# Design review: a nanobody against PilZ

The target is the type IV fimbriae assembly protein PilZ from Acidithiobacillaceae, possibly a single domain of it.

Target sequence: MELQAEAGGAAKALSVVLRDATAVQRYYMPNIKGGGVLVETLNLLPIGTEVLLMITLPDGQPRAPVMGKVVWVTPPDNREGRPPAIGVQFVNDRSGVLIRIQNALSGLPRNDGEVLSF

Starting nanobody, numbered sequentially along the chain: QWQLVESGGGLVQAGGSLRLSCTASGFTFRIDSMGWYRQTAGNEREWVALIFSDGSIAYADSVKGRFTISRDNAKNTVYLQMNSLKPEDTAVYYCTAVTELEDGNDLIAYWGQGTPVTVSS

Structure prediction before any mutation:
Amino acid sequence: MELQAEAGGAAKALSVVLRDATAVQRYYMPNIKGGGVLVETLNLLPIGTEVLLMITLPDGQPRAPVMGKVVWVTPPDNREGRPPAIGVQFVNDRSGVLIRIQNALSGLPRNDGEVLSF
Amino acid sequence: QWQLVESGGGLVQAGGSLRLSCTASGFTFRIDSMGWYRQTAGNEREWVALIFSDGSIAYADSVKGRFTISRDNAKNTVYLQMNSLKPEDTAVYYCTAVTELEDGNDLIAYWGQGTPVTVSS
């Protein structure tokens, strides 16, 4: 006889590995209130889905857990040939992920890149 | 069937301490991390502390220096020692376990029933 957890549950979580400052610049979404990250995945979660992000940043500190909400999904026709992806907004960034992202970007020359636009 | 069994919540005066524990069982996939998140009266959920399989630990800024997470791998149990408690720590605390699916970046986060913590002023 096995009891189920009555108040418990499960939800999707995503591991996001940003190996260097160029990866941070490529996938960071600055136009989202509170910041966000673009996640390349074939599992296109619906807009509004809550997800836990486990973000690895190139600053040598532990992975940054942050709650997120899906706010963008690659269009179905994908005419630009871009990899399928979802955009995830940070929610209540109590771990300071946004500050760590901004610190990782401060080492890049201004001319090397623009933040990805969605 | 998976289980997360939590204990240690209760009522405490500000400045006091509580120790939460949580034992995981019945998971078929490898546990990548265990820890705690909490939900306040405003219904906002926030992570509190996580301990990863490689032993690294992440704390929310609001609890650093006051809370300590630890793990007993032999018992598959995680503990949260909460010291110098403040009224803003009042919340339902949920044990969480994050497992890897067979491959890739896809993970599943599980949480238990929650244990209420009330910190009176």

Every structure and binding verdict here comes from computed prediction, with nothing measured.

## Design 1: p.Ala58Asn, p.Asp106Glu, p.Leu107Met

In the starting binder, CDR2's Ala58 rests on target Pro65. In CDR3, Asp106 grazes target Ala13, Leu14 and Asn43, while Leu107 pairs backbones with target Ala13 and contacts Ser15 and Met54.

Grafting these edits onto the start greatly improves its predicted grip, making this the working design. Asn58 meets target Pro62 and hydrogen-bonds to Arg63's backbone. Glu106 hydrogen-bonds to target Asn43, and Met107 trades target Met54 for Leu14. Longer reach may help, outweighing hydrogen bonds lost by binder Trp47 and Asp61, but no edit is isolated here.

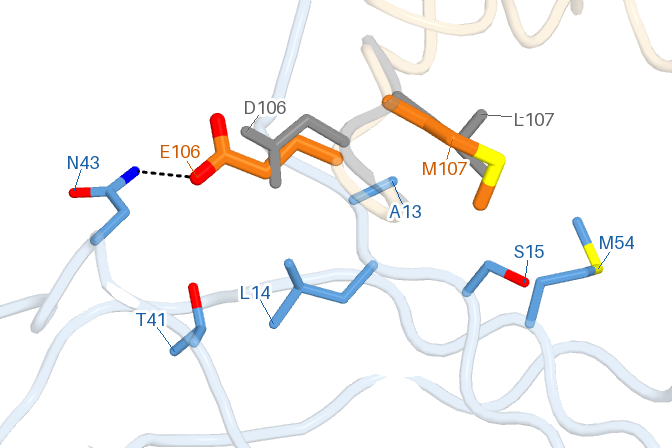
p.Leu107Met and p.Asp106Glu near target Ala13, Leu14, Ser15 and Asn43, with old side chains gray, new ones orange and target residues blue. Here and below, any dashes link polar atoms that lie close in one sampled model; only those that persist from model to model count as bonds in the text.

## Design 2: p.Ile108Met

Methionine replaces CDR3's Ile108, which only brushes target Ala10, Ala11 and Ala13.

Versus the working design, p.Ile108Met is predicted to bind worse. Met108 lies against target Ala10, Ala11 and Lys12, so contact increases and leaves the loss unexplained.

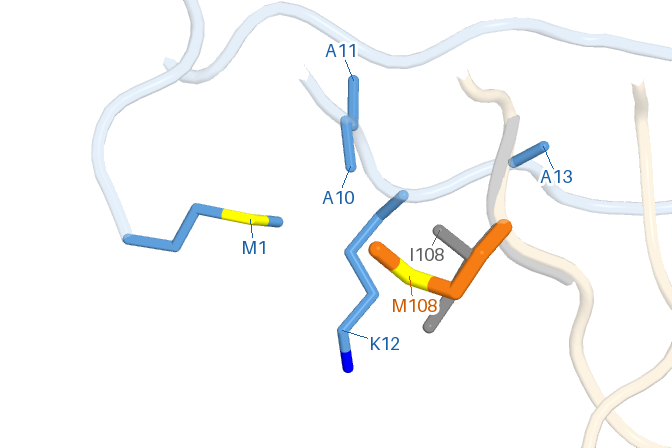
p.Ile108Met beside target Ala10 through Ala13.

## Design 3: p.Phe52Ile, p.Glu106Ala, p.Tyr110Glu

CDR2's Phe52 covers target Met54 and Arg63. In CDR3, Glu106 hydrogen-bonds to target Asn43 and Tyr110 contacts target Ala10.

Carrying these edits, the binder is severely impaired in predicted binding. Ile52 loses target Met54 and Ala106 loses target Asn43, while Glu110 keeps its contact. The smaller side chains at 52 and 106 may cost more than new framework salt bridges repay.

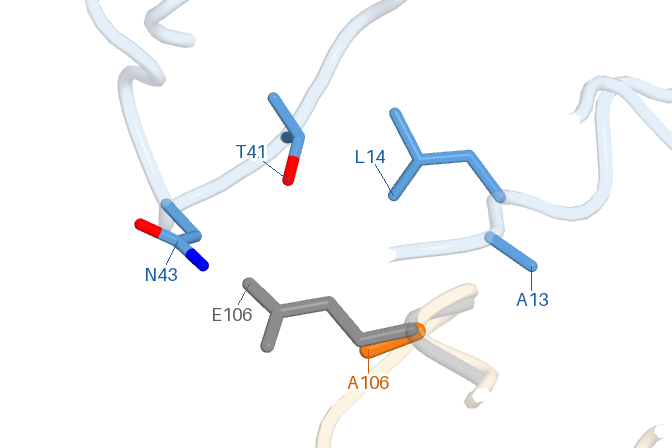
p.Glu106Ala near target Ala13, Leu14 and Asn43.

## Design 4: p.Arg30Pro

Proline replaces CDR1's Arg30, which has no lasting contact with the target.

Flag on p.Arg30Pro: predicted affinity is about the same, and Arg30 stays. Pro30 is equally uninvolved, which probably explains the tolerance.

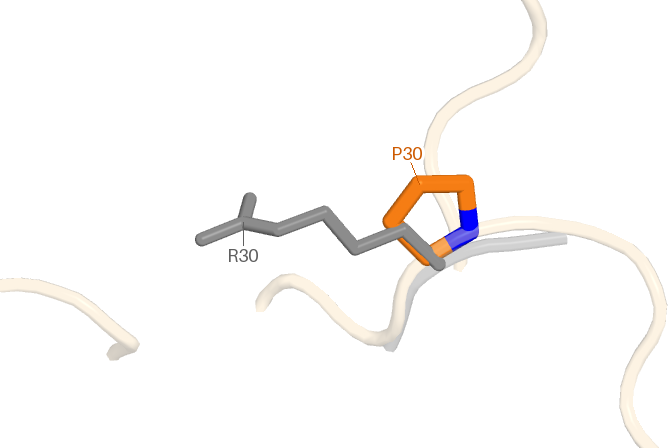
p.Arg30Pro, with no target residue close enough to draw.

## Design 5: p.Glu106Arg

This edit reverses the charge of binder Glu106, the hydrogen-bond partner of target Asn43.

Grafting p.Glu106Arg onto the working design loosens its modelled grip. Arg106 still touches target Asn43, but the hydrogen bond is gone. Glutamate can accept a bond from an amide and arginine's side chain cannot, a plausible cause, although contacts also shift elsewhere.

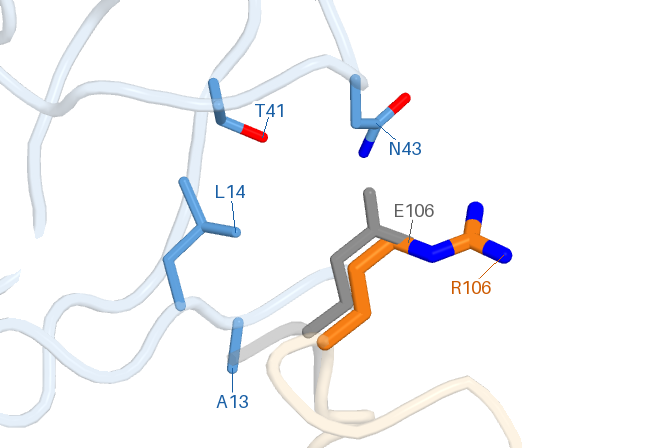
p.Glu106Arg near target Thr41 and Asn43.

## Design 6: p.Phe52Tyr, p.Ile57Leu, p.Asn105Pro, p.Ile108Tyr

Binder Phe52 contacts target Met54 and Arg63, and CDR3's Asn105 pairs backbones with target Ser15. The binder's Ile57 and Ile108 make only glancing contact.

Versus the working design, this combination is expected to bind far worse. Tyr52 adds a hydrogen bond to target Arg63's backbone and Tyr108 reaches target Lys12, but Pro105 loses the pairing. Proline lacks an amide hydrogen and restricts the backbone, making it the likeliest suspect.

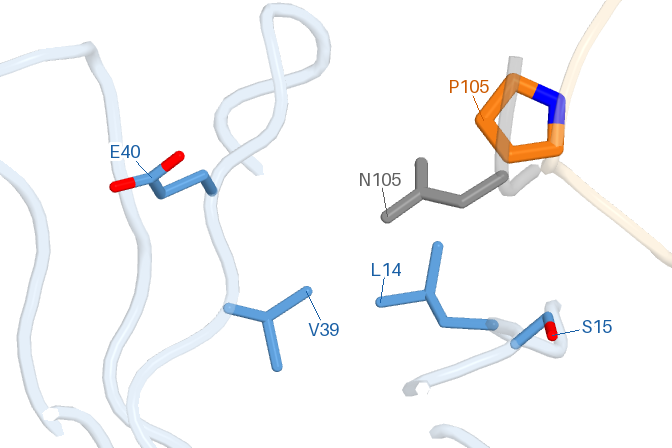
p.Asn105Pro near target Leu14, Ser15 and Glu40.

## Design 7: p.Asp32Gln, p.Phe52Trp, p.Tyr110Asn

CDR1's Asp32 forms a salt bridge with target Arg63, which binder Phe52 also touches. Binder Tyr110 sits against target Ala10.

Carrying these edits, the binder is heavily impaired in computed binding. No reliable pose emerges, so new contacts are unknown. Removing a charge while enlarging a ring might disrupt the fit around target Arg63.

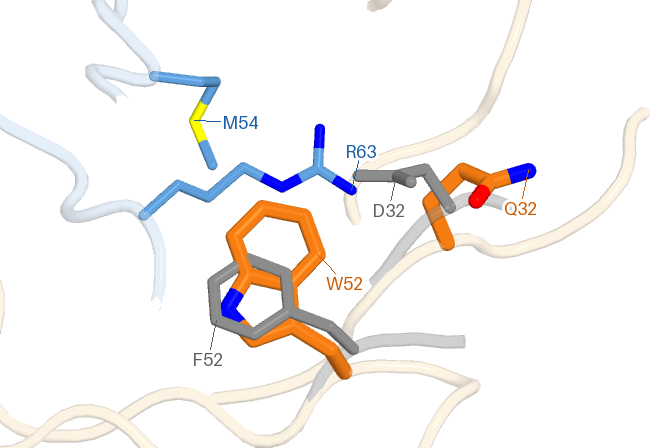
p.Phe52Trp and p.Asp32Gln with target Met54 and Arg63.

## Design 8: p.Ser33Lys, p.Val98Ile, p.Glu106Lys, p.Ile108Val

Binder Ser33 and Val98 skim target Met54. The binder's Glu106 bonds to target Asn43, and its Ile108 brushes the target strand around Ala11.

Flag on these edits: a large predicted affinity loss. The binder cannot be placed with confidence, so contacts offer no explanation, though the charge reversal at 106 echoes p.Glu106Arg.

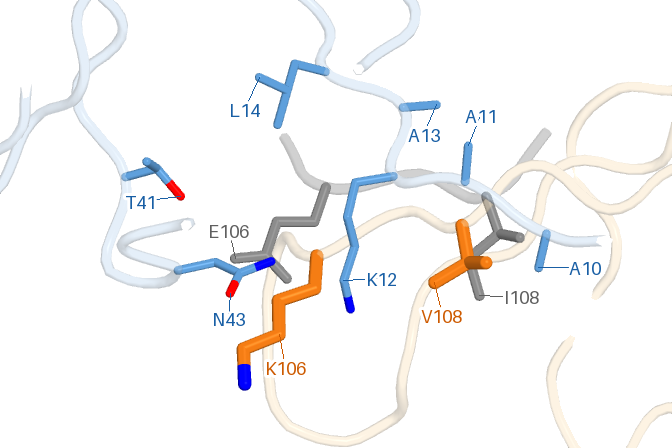
p.Glu106Lys and p.Ile108Val with target Ala10 through Leu14 and Asn43.

## Design 9: p.Asn58Thr

Threonine replaces binder Asn58, which touches target Pro62 and hydrogen-bonds to Arg63's backbone.

Grafting p.Asn58Thr onto the working design leaves its predicted grip essentially unchanged, and Asn58 stays. Thr58 keeps target Pro62 without the hydrogen bond, suggesting that bond contributes little.

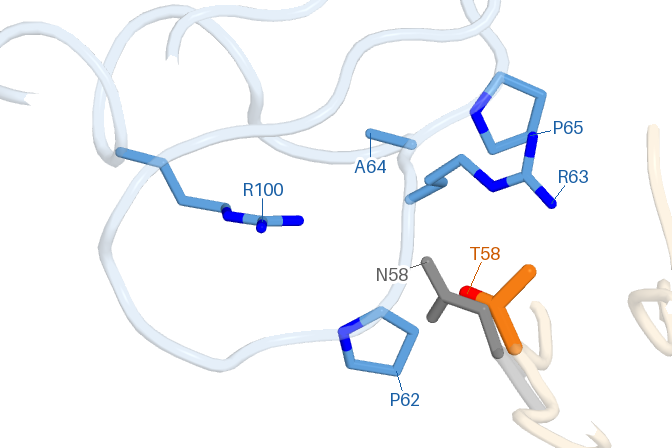
p.Asn58Thr near target Pro62, Arg63 and Pro65.

## Design 10: p.Phe52Gln, p.Ile57Val, p.Glu106Thr

Binder Phe52 lies over target Met54 and Arg63, binder Ile57 grazes target Pro62, and binder Glu106 engages target Asn43.

Versus the working design, this set is predicted to bind much worse. Gln52 hydrogen-bonds to target Arg63 but leaves Met54, Thr106 falls short of target Asn43, and binder Val57 and Asn58 lose contact. As in design 3, losses at 52 and 106 may be responsible but cannot be separated.

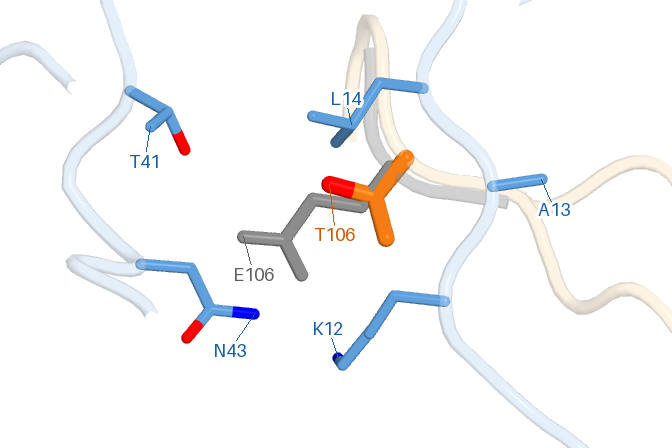
p.Glu106Thr near target Ala13, Leu14 and Asn43.

## Design 11: p.Glu102Gly

Glycine replaces CDR3's Glu102, which makes no persistent target contact.

Carrying p.Glu102Gly, the binder is improved in predicted binding and becomes the working design. Gly102 has no steady partner either, so contacts do not explain the gain. Glycine may let the loop turn more easily.

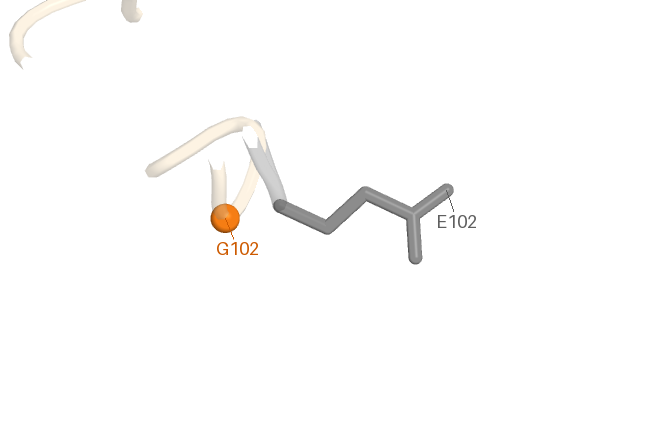
p.Glu102Gly, with no target residue within drawing range.

## Design 12: p.Val98Ile, p.Glu100Asp, p.Ile108Met, p.Ala109Leu

Within CDR3, Val98 and Ile108 touch the target lightly, Glu100 has no regular partner, and Ala109 pairs backbones with target Ala11.

Flag on these edits: a predicted affinity gain, and all four join the working design. Ile98, Leu109 and framework Trp47 now gather on target Leu52, plausibly burying it in a hydrophobic cluster. Asp100 stays uninvolved. Met108 contacts target Ala11 and Lys12, but was unfavorable alone and may be a passenger.

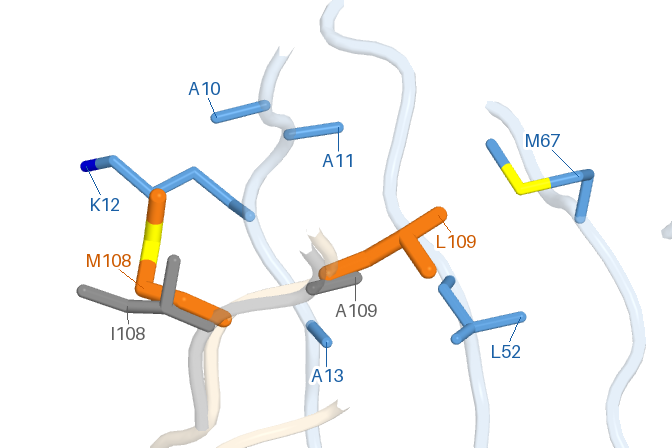
p.Ala109Leu and p.Ile108Met near target Ala11, Lys12 and Leu52.

## Design 13: p.Met107Leu

Leucine returns in place of binder Met107, which lies along target Ala13, Leu14 and Ser15.

Grafting p.Met107Leu onto the working design weakens its computed grip. Leu107 keeps those contacts, but binder Ile98 leaves target Leu52 and binder Asn105 loses a hydrogen bond to target Ser15. Unbranched methionine may let its neighbors settle better.

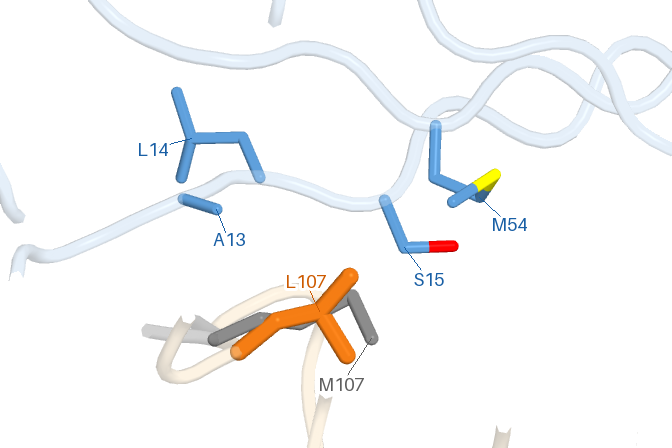
p.Met107Leu beside target Ala13 through Ser15 and Met54.

## Design 14: p.Leu109Ala

This edit shortens binder Leu109, which pairs with target Ala11 and presses against Leu52.

Versus the working design, p.Leu109Ala is modelled to bind worse. The pairing survives, but Ala109 cannot reach target Leu52. That hydrophobic contact appears valuable, since new contacts from binder Ile98 and Met107 to target Met54 do not compensate.

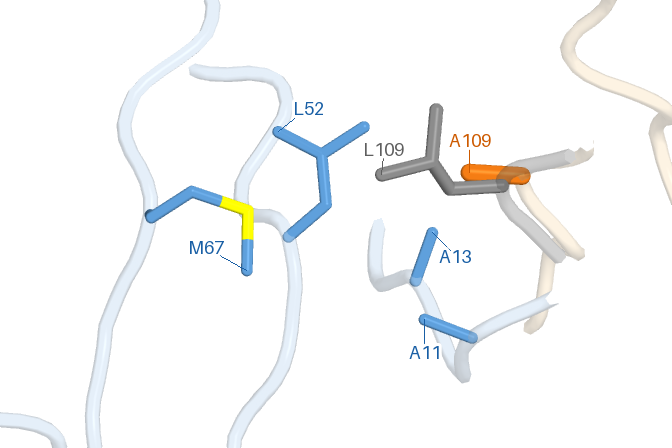
p.Leu109Ala near target Ala11, Leu52 and Met67.

## Design 15: p.Met108Phe

An aromatic ring replaces binder Met108, which rests on target Ala11 and Lys12.

Carrying p.Met108Phe, the binder is greatly impaired in predicted binding. Phe108 keeps both partners, yet binder Asn105 loses a hydrogen bond to target Ser15 and binder Glu106 no longer nestles against target Asn43. The rigid ring may displace the adjoining loop.

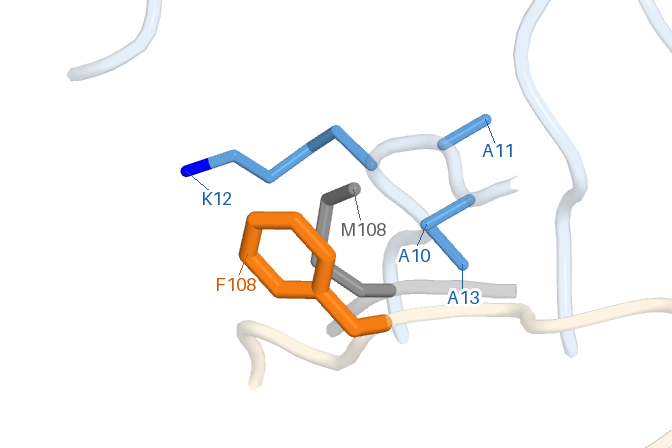
p.Met108Phe beside target Ala10 through Ala13.

## Design 16: p.Ser33Pro, p.Ile57Phe, p.Leu109Thr

Binder Ser33 and Ile57 skim target Met54 and Pro62 respectively, while binder Leu109 contacts target Leu52.

Flag on these edits: a steep drop in expected affinity. Pro33 and Phe57 remain marginal, and Thr109 sits on target Ala11 without reaching Leu52. That loss probably contributes, and proline might also distort CDR1.

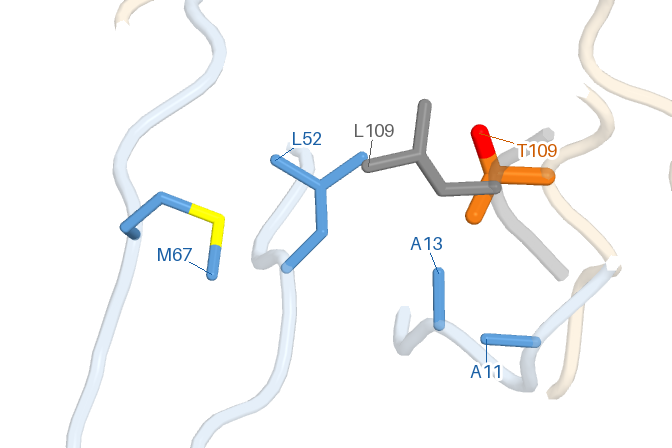
p.Leu109Thr near target Ala11 and Leu52.

## Design 17: p.Asn58His

Histidine replaces binder Asn58, whose remaining contact is its hydrogen bond to target Arg63's backbone.

Grafting p.Asn58His onto the working design leaves its modelled grip much the same, so Asn58 remains. His58 leans on target Pro65 and Ser95 instead, again suggesting a tolerant position.

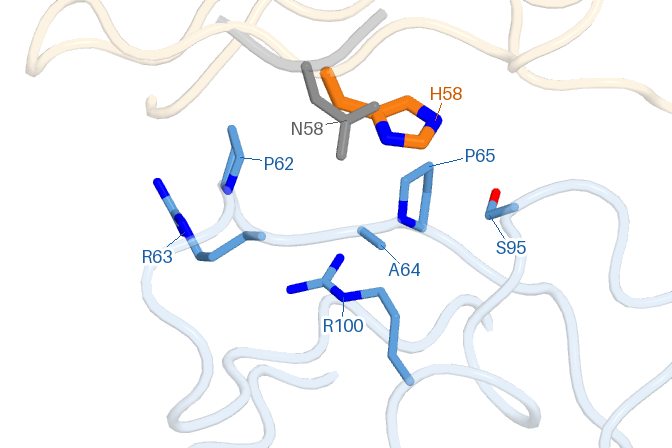
p.Asn58His near target Arg63, Pro65 and Ser95.

## Design 18: p.Asn58Ser, p.Asn105Gly, p.Met107Leu, p.Leu109Ala

Binder Asn58 bonds to target Arg63, and binder Asn105 to the backbones of target Ser15 and Glu40. The binder's Met107 lines target Ala13 through Ser15, and its Leu109 touches target Leu52.

Versus the working design, this combination is predicted to bind far worse. Ser58 keeps its bond and the backbone pairing persists, but Gly105 loses the side-chain contacts and Ala109 loses target Leu52. Both reversions are unfavorable alone, and glycine may add to their cost.

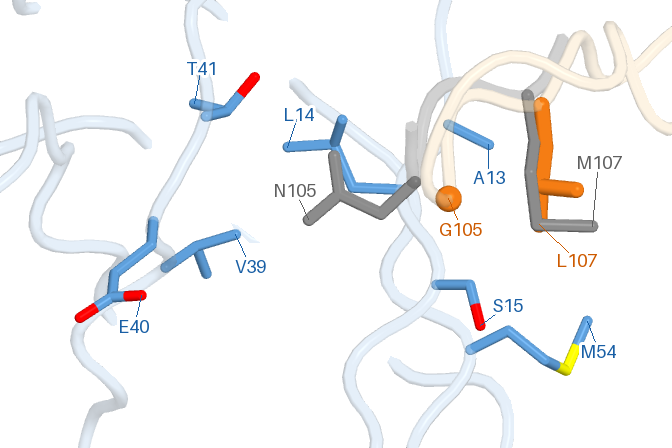
p.Met107Leu and p.Asn105Gly near target Ala13 through Ser15 and Glu40.

## Design 19: p.Met107Tyr

Tyrosine replaces binder Met107 alongside target Ala13, Leu14 and Ser15.

Carrying p.Met107Tyr, the binder is sharply impaired in computed binding. Tyr107 still pairs with target Ala13 but loses Leu14, and binder Asn105 loses side-chain bonds to target Ser15 and Glu40. The ring is probably too bulky for this stretch.

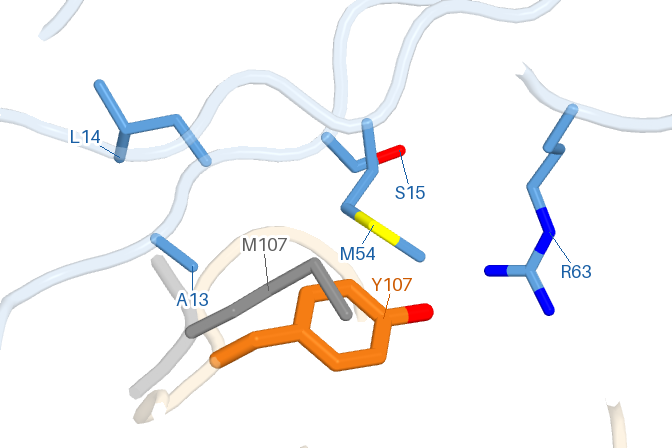
p.Met107Tyr near target Ala13 through Ser15, Met54 and Arg63.

## The final design and what PilZ wants

Design 12 is the best overall, with a confidently modelled interface and far better predicted binding than the start. It carries p.Ala58Asn, p.Val98Ile, p.Glu100Asp, p.Glu102Gly, p.Asp106Glu, p.Leu107Met, p.Ile108Met and p.Ala109Leu.

Final sequence: QWQLVESGGGLVQAGGSLRLSCTASGFTFRIDSMGWYRQTAGNEREWVALIFSDGSINYADSVKGRFTISRDNAKNTVYLQMNSLKPEDTAVYYCTAITDLGDGNEMMLYWGQGTPVTVSS

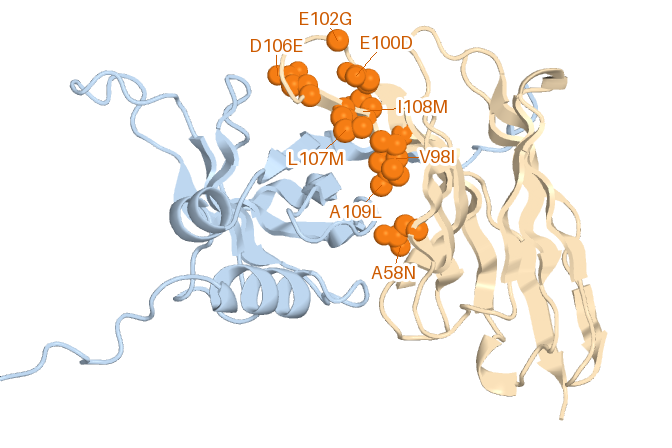
The final complex, with the target pale blue, the binder pale orange and side chains that differ from the start as orange spheres.

The predictions favor a binder that runs alongside the target strand from Gly9 to Ser15, pairing backbones through binder positions 105, 107, 109 and 111. Along it they favor Asn105 for hydrogen bonding, Glu106 to reach target Asn43, flexible Met107, and hydrophobic Leu109, which joins binder Ile98 and Trp47 on target Leu52. Away from the interface, they prefer glycine to glutamate at binder position 102.

The best model also keeps binder Leu50 and Phe52 on target Met54, binder Asp32 opposite target Arg63, and binder Glu44 and Glu46 opposite target Arg94, though none is tested alone. Binder positions 30 and 58 tolerate the single edits tried.

The predictions disfavor aromatic rings at binder positions 107 and 108, a positive charge at 106 and small side chains at 109. Replacing Phe52 or Asn105 also looks risky, although that evidence comes only from combined edits.